# A nanobody on the surface of a Flavobacterium response regulator

The surface this nanobody covers centers on an exposed strand of a response regulator from an unclassified Flavobacterium. On one side lies a helix bearing both acidic and basic side chains; on the other, a second helix leads into a loop. Every structure and effect described here is a model's prediction, and no binding has been measured.

Target sequence: MTQTQTNPRNIFLVDDDAEDRELFSEALSQVDESARLTEISSCFTLMETLDNPEIPKPDIIFLDMDMPKFSGLECLKKLKASNKIQNLKIVVLSTYSHPQYVDEAYKNGASCYYVKPSRFPKLKEVISDALQGNWKKRIKNKRNFVVNYSGS

Starting nanobody: QVQLQESGGGLVQAGGSLRLSCAASGRTSILNTMGWFRQAPGKEREFVAAIVLYSPYTNYADSVKGRFTISRDNAKNTVYLQMNSLKPEDTAVYYCAASRVVVFAGDFEYWGQGTQVTVSS

Folding the sequences together gives this model.
């Protein structure tokens, strides 16, 4: 059976801040109009969603590390402890790149660590870079793990 | 920015059936979950059913499992609640609800005005 229509990407965004989710959604729509965005506001809901075989698995998860109630790092640790992490492509978003925080994300199986930009055009660049899988093309080490678009 | 319009409520005899509809309008592309709640006189609003819009996943309250079915129209933006084998205890105002985020039975962000269902004995 031959399918000529490209499949829309299935993207999860895990972020408890509604304004951040709105900006991401708008940026994503400008980068890939066909992508399906599933918004998830907590790690608890993410885990429950991933455990449900009736809900389509994501092509990529954008995980906000700055969630105050249940941090993104805690979420990565739970995904690793439950053996979910090895089959998931998890891209971390954070306003910070402190070495200890980055090191913990690296150790807990995040695919890439993007420093959140403050400007909307840079947010689109982050999303485009992640969807193209550019982090897969680099040998993963701590220097290559972190991508920072905020320097302009 | 999302509006929900329920329809299909009414009076029905016990053992009968009724189909509720909920049409969503406005920024409907942001919705991930739709569902139904109900509130009987003197009682708190309770969860009835939910569907995650881009999946076959459905969830039901124990009191309605096997009698009620939530579904969505292929044309999108509309969900239905097929209510079979109705009992007087099903008498309530039924509310459509929707959420931007995935929700299984928790809080929903958008609410309709409600439609009355009355099941007579």
């Amino acid at each position: 059976m031959t399918q000529t229509q490209t499949n829309p990407r299935n993207i999860f965004l895990v972020d408890d801040d509604a304004e951040d989710r709105e900006l991401f959604s708008e940026a994503l729509s400008q980068v890939d109009e066909s992508a399906r965005l599933t918004e998830i506001s907590s790690c608890f809901t993410l885990m429950e969603t991933l455990d449900n075989p009736e809900i389509p698995k994501p092509d990529i998860i954008f995980l906000d590390m700055d969630m105050p109630k249940f941090s993104g790092l805690e979420c990565l640790k739970k995904l690793k402890a439950s053996n979910k992490i090895q089959n998931l492509k998890i891209v971390v978003l954070s306003t910070y790149s402190h070495p200890q925080y980055v090191d913990e994300a690296y150790k807990n199986g995040a695919s890439c660590y993007y420093v959140k930009p403050s400007r909307f055009p840079k947010l689109k660049e982050v999303i485009s870079d992640a969807l193209q899988g550019n982090w897969k093309k680099r040998i993963k080490n701590k220097r290559n793990f972190v991508v920072n678009y905020s320097g302009s | 920015q999302v509006q929900l319009q329920e329809s299909g409520g009414g009076l029905v005899q016990a053992g009968g059936s009724l189909r509720l509809s909920c049409a969503a309008s406005g920024r409907t592309s942001i919705l991930n979950t739709m569902g139904w709640f109900r509130q009987a006189p003197g009682k708190e609003r309770e969860f009835v059913a939910a569907i995650v819009l881009y999946s076959p996943y459905t969830n039901y309250a124990d009191s309605v499992k096997g009698r009620f079915t939530i579904s969505r129209d292929n044309a999108k933006n509309t969900v239905y609640l097929q209510m079979n084998s109705l009992k007087p205890e099903d008498t309530a105002v039924y509310y459509c609800a929707a959420s931007r985020v995935v929700v299984f039975a928790g809080d929903f962000e958008y609410w309709g005005q409600g439609t009355q269902v009355t099941v007579s004995s």

Numbering is sequential along each chain, not by an antibody scheme. Edits always refer to the binder, and each candidate is compared with the parent, the best design so far.

At the start, binder CDR1 reaches target Glu22, Arg36 and Thr38, while CDR2 lies mainly against the target loop from Asn52 to Pro56. CDR3 crosses the target strand at Glu39 and continues onto the helix carrying Thr45, Glu48 and Thr49.

## The strand and its acidic patch

The first candidate, Ile30Arg/Asn32Gln/Val52Phe, is predicted to bind far better and becomes the parent. Binder Ile30 had no stable partner, whereas arginine forms a salt bridge with target Glu39 and rests against Glu22, despite the like charge of Arg21 nearby. The longer glutamine trades a hydrogen bond to target Arg36 for bonds to the backbone of Leu37 and Glu39. Phenylalanine packs against target Ile55, which valine only grazed. Any of these edits could contribute.

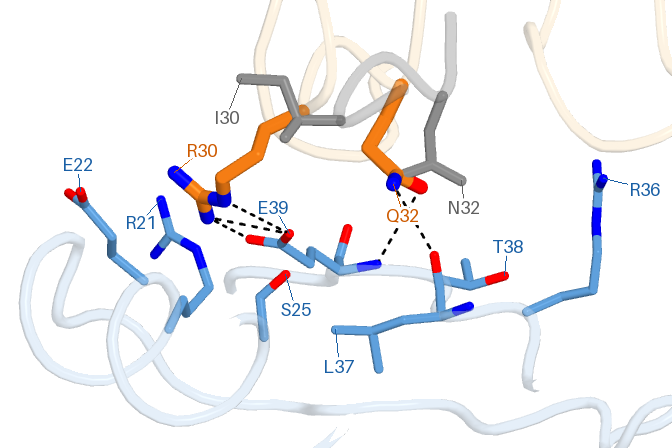
Asn32Gln and Ile30Arg near target Glu22, Leu37 and Glu39, with old side chains gray, new ones orange and target residues blue. Each close-up shows one of several predicted models, with close polar atoms joined by dashes; the text counts only contacts that most of the models share.

Val101Ser/Val102Ala ranks far lower. In the parent, binder Val101 lies against target Arg21, Glu39 and Ser41, while Val102 pairs its backbone with Glu39 and covers Ile40 and Thr45. The model cannot place this candidate reliably. Valines favor an extended backbone and bury more surface than their replacements, so the pair plausibly anchors CDR3.

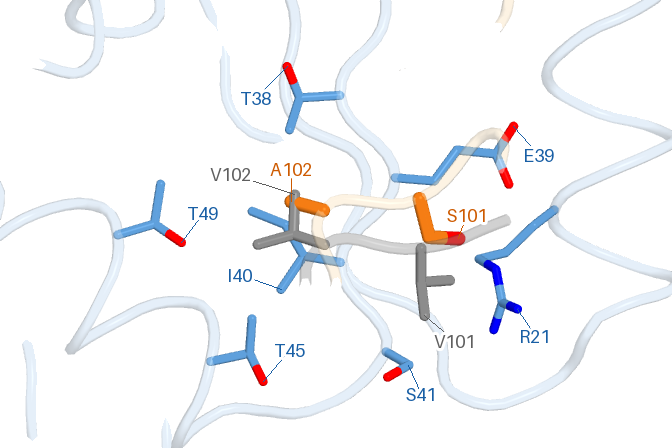
Val102Ala and Val101Ser by target Arg21, Glu39, Ile40 and Thr45.

The reversion Arg30Ile is computed to be unfavorable. Isoleucine still touches target Glu22 but cannot form the salt bridge to Glu39. This single edit suggests that pairing with the acid outweighs repulsion from target Arg21.

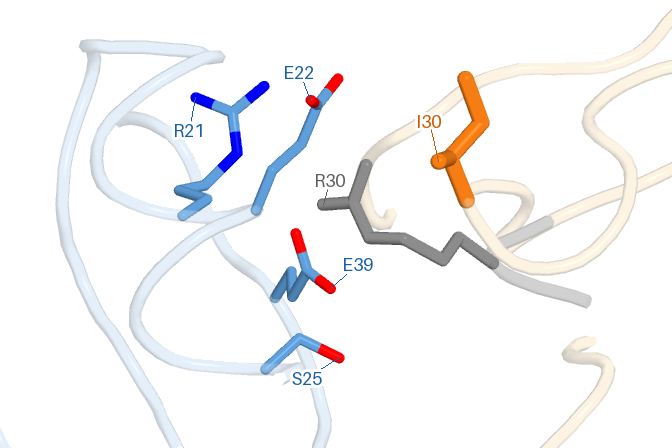
Arg30Ile beside target Arg21, Glu22 and Glu39.

## The flanking helices and the loop

Pro56Thr/Arg100Leu/Phe104Tyr ranks about level with the parent, which stays. Threonine gives up the binder proline's contact with target Pro56, and leucine removes a positive charge near target Arg21. Tyrosine exchanges packing on target Thr45, Thr49 and Ile55 for a hydrogen bond to Thr49, keeping Glu48. These changes may each be minor, or may cancel.

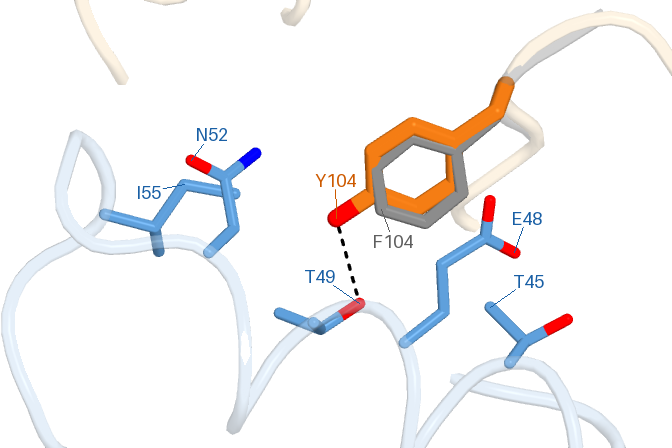
Phe104Tyr among target Thr45, Glu48, Thr49 and Ile55.

Arg27His/Phe52Val/Pro56Val is a much poorer predicted binder. Histidine loses the salt bridge to target Glu22, Val52 falls short of target Ile55, and Val56 leaves target Pro56 and merely brushes Glu54. Contacts weaken on both sides of the site, so no one edit can be blamed.

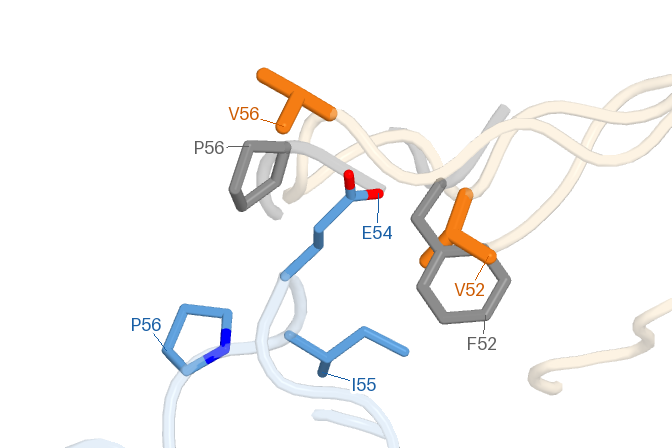
Pro56Val and Phe52Val facing target Glu54, Ile55 and Pro56.

Arg27Phe/Arg30Ile/Phe104Leu is expected to reduce affinity sharply. It removes the CDR1 arginines that paired with target Glu22 and Glu39, along with the ring lying against the Thr45–Thr49 helix. No dependable binding geometry emerges, so the new contacts are unknown.

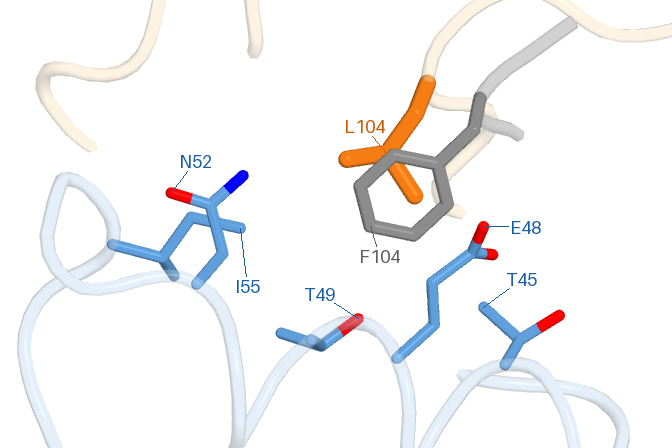
Phe104Leu by target Thr45, Glu48, Thr49 and Ile55.

Arg30Ile/Gln32Asn/Tyr54Asn leaves predicted binding essentially unchanged, and the parent is retained. Binder position 30 loses its salt bridge, and the asparagines scarcely reach target Thr38 and Arg36. However, binder Arg100 now forms salt bridges with target Glu22 and Glu39. A neighboring arginine taking over may explain why Arg30Ile is tolerated here although it was costly alone.

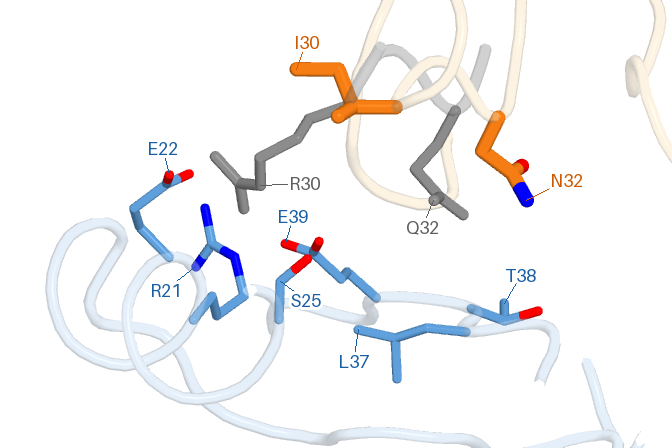
Gln32Asn and Arg30Ile near target Glu22, Thr38 and Glu39.

## CDR2 between loop and strand

Pro56Asp is expected to enhance affinity and is carried forward. The binder's proline lay against target Pro56, while aspartate has no lasting partner. Next door, binder Tyr57 gains a hydrogen bond to target Asn52. The benefit may be indirect, through the shape of CDR2; since threonine and valine here came with other edits, we cannot tell whether removing proline suffices.

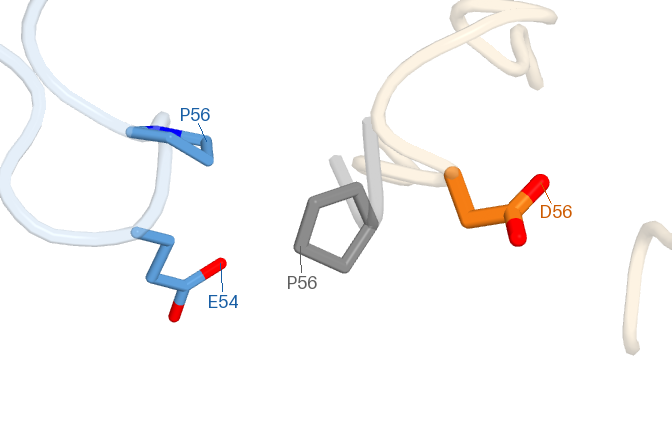
Pro56Asp opposite target Glu54 and Pro56.

For Gln32Asn/Phe52Val/Val102Ile, the prediction is worse binding. Asparagine keeps the bond to the backbone of target Leu37 but misses Glu39, and valine hardly reaches target Ile55. Isoleucine preserves the backbone pairing with target Glu39, while its packing moves from Ile40 toward Thr38 and Thr49. Binder Tyr57 also loses its bond to target Asn52. New contacts, including a salt bridge from binder Arg30 to target Glu22, apparently do not compensate.

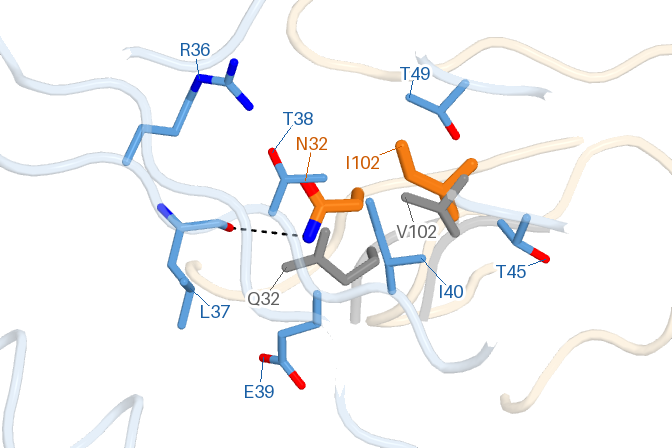
Val102Ile and Gln32Asn along target Leu37 to Ile40, near Thr45 and Thr49.

Arg27Lys/Tyr54Asn ranks higher and becomes the parent. Neither arginine nor lysine at binder position 27 holds a steady contact here. Asn54 keeps the backbone hydrogen bond to target Arg36 and adds bonds to Thr38 and the backbone of Leu37. A compact amide suits this polar strand and is the likelier source of the gain, though the edit is not isolated and did not make these bonds when paired with Ile30 and Asn32.

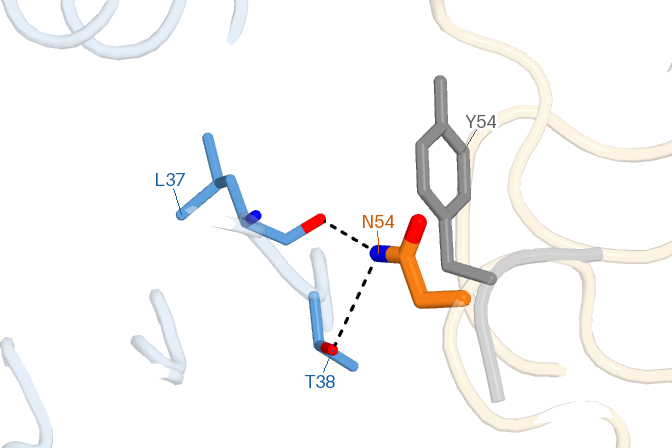
Tyr54Asn beside target Leu37 and Thr38.

## Around target Ile55 and along CDR3

Tyr57His/Phe104Leu is computed to be strongly unfavorable. Histidine retains the hydrogen bond to target Asn52 but no longer packs against it. Leucine keeps only target Glu48, giving up Thr49 and Ile55. Both parent rings touch target Ile55, so shrinking them probably loosens a shared hydrophobic patch. A new salt bridge from binder Lys27 to target Glu22 does not rescue the candidate.

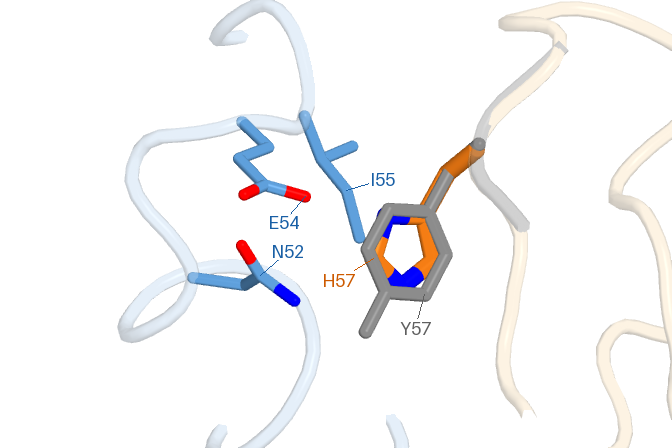
Tyr57His against target Asn52, Glu54 and Ile55.

Tyr57Phe/Val102Ala/Phe104Leu is predicted to bind much worse, and the nanobody shifts on the target. Without a hydroxyl, the ring at 57 leaves target Asn52 and lies against Asn10, Ile55 and Pro56. Alanine keeps the backbone pairing but uncovers target Ile40 and Thr45, and leucine again holds only Glu48. Binder Gln32 loses its bonds to the strand, suggesting that these side chains together help position the whole nanobody.

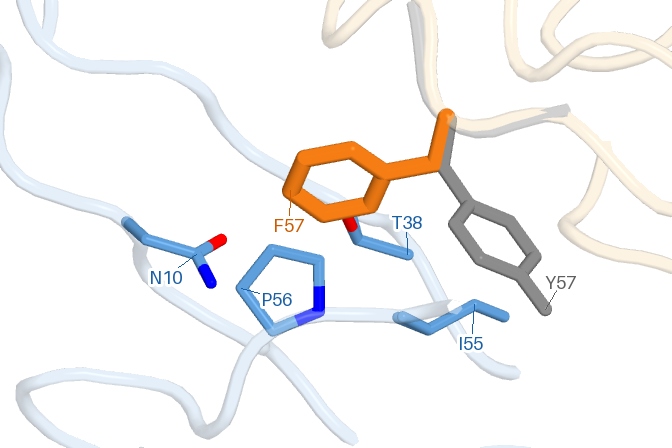
Tyr57Phe near target Asn10, Ile55 and Pro56, with the old binder superimposed on the new pose.

Tyr57Gln/Phe104Arg also ranks far below the parent. Flexible polar side chains replace both rings around target Ile55, and the predicted placement becomes too uncertain to interpret. Arginine could in principle pair with target Glu48, but that opportunity seems not to replace the aromatic packing.

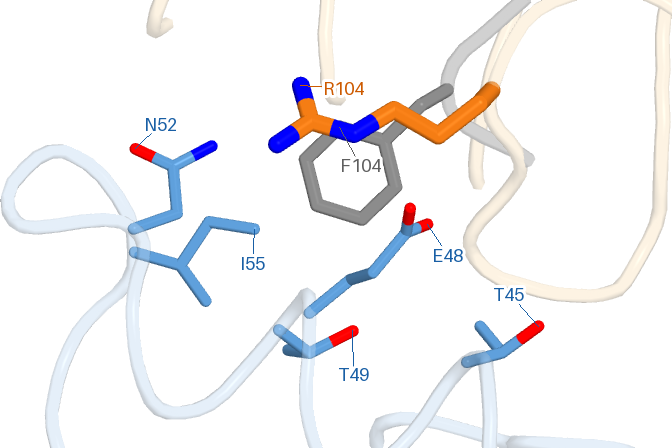
Phe104Arg by target Glu48, Thr49 and Ile55.

Arg100Gly is computed to be roughly neutral and is not adopted. In this parent, the binder's arginine only skims target Ala18 and Glu39, and glycine still skims Glu39. With binder Arg30 serving the acidic patch, this side chain appears dispensable.

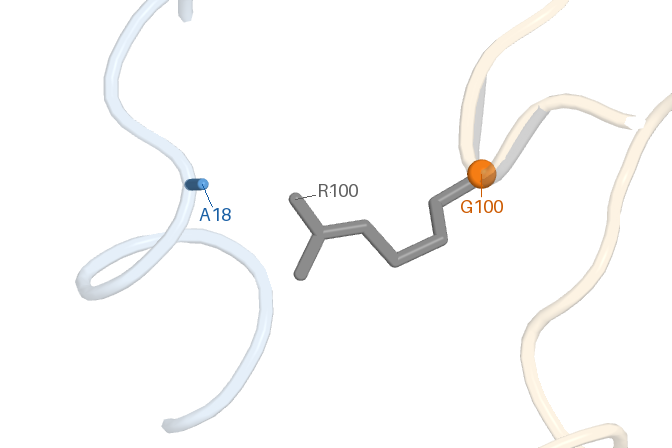
Arg100Gly near target Ala18.

Asn54Tyr/Ser55Thr/Tyr57His is expected to reduce affinity greatly. Tyrosine keeps the backbone bond to target Arg36 but forfeits the bonds to Leu37 and Thr38. Threonine meets target Pro56 as serine did. Histidine hydrogen-bonds to target Asn52 and Glu54, yet packs only on Ile55. The lost strand bonds and reduced packing are both plausible causes.

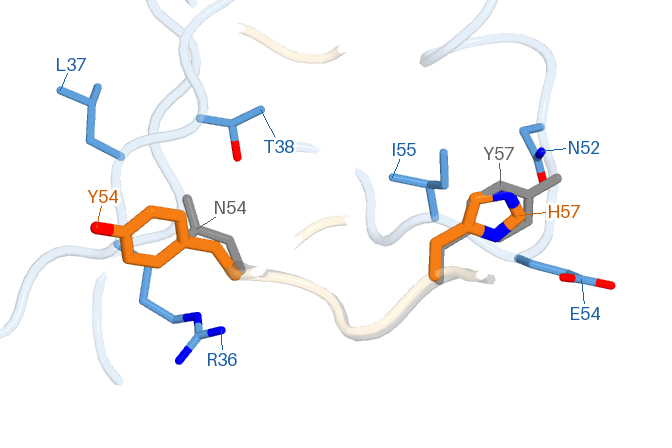
Tyr57His and Asn54Tyr near target Leu37, Thr38, Asn52 and Glu54.

Phe52Tyr/Asn54Tyr/Phe104Tyr is a far poorer predicted binder. Tyr52 loses target Ile55, and Tyr54 exchanges its hydrogen bonds to the strand for packing on target Arg36. Tyr104 bonds to target Thr49 but also leaves Ile55. Because Phe104Tyr appeared in a neutral candidate earlier, suspicion falls more on the CDR2 edits.

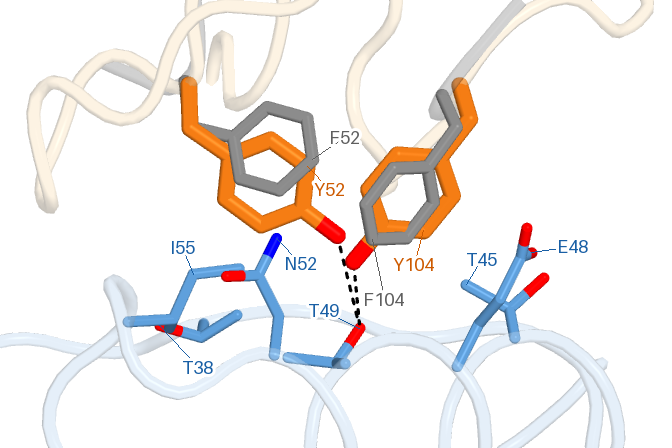
Phe104Tyr and Phe52Tyr around target Thr38, Thr49 and Ile55.

Tyr57His/Val101His/Phe104Leu ranks much lower. His101 touches target Arg21, Glu39 and Ser41 just as valine did, but His57 loses target Asn52 and Leu104 again retains only Glu48. Those last two edits already fared very poorly together, so we learn little about position 101.

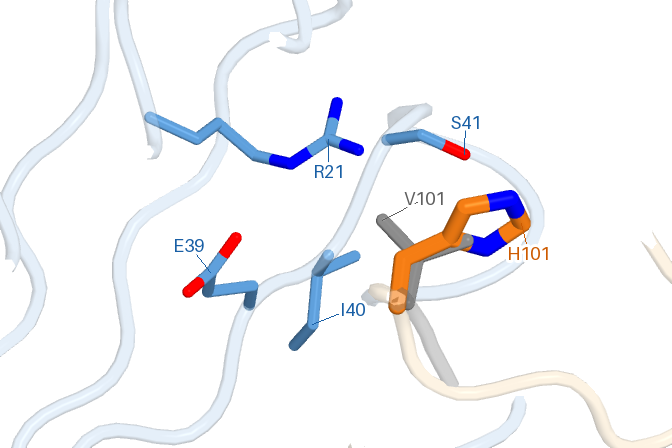
Val101His against target Arg21, Glu39 and Ser41.

## What this surface asks of a binder

The best design is the Arg27Lys/Tyr54Asn candidate, which also inherits Ile30Arg/Asn32Gln/Val52Phe and Pro56Asp. It is predicted to bind far better than the starting nanobody, with a confidently modelled interface.

Final nanobody: QVQLQESGGGLVQAGGSLRLSCAASGKTSRLQTMGWFRQAPGKEREFVAAIFLNSDYTNYADSVKGRFTISRDNAKNTVYLQMNSLKPEDTAVYYCAASRVVVFAGDFEYWGQGTQVTVSS

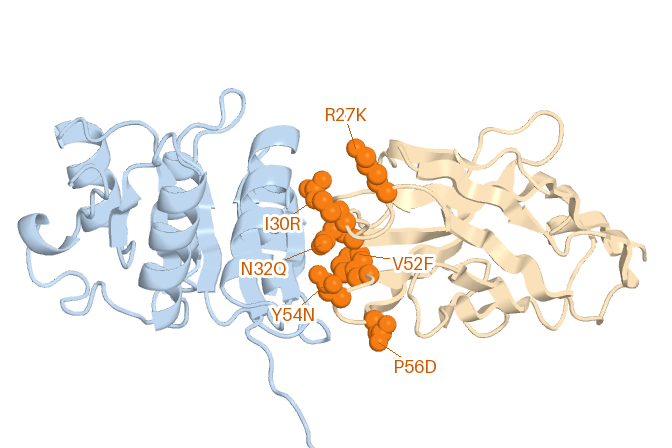
The final complex, with the target pale blue, the binder pale orange and side chains that differ from the start as orange spheres.

Along the target strand, the predictions favor amides that reach its backbone, binder Gln32 and Asn54, together with valines at 101 and 102, the latter pairing with target Glu39 and covering Ile40. They also favor a positive charge at target Glu39, supplied by binder Arg30.

Around target Ile55, they favor aromatic rings: binder Phe52, Phe104 and Tyr57, whose hydroxyl can also bond to target Asn52. Aspartate is preferred to proline at binder position 56, although it makes no steady contact, and position 100 appears tolerant.

The predictions argue against shrinking both CDR3 valines, removing the positive charge at the acidic patch without a substitute, or replacing the rings with smaller or flexible side chains. Most of these warnings come from combined edits, so they apply more firmly to each group of residues than to any one position.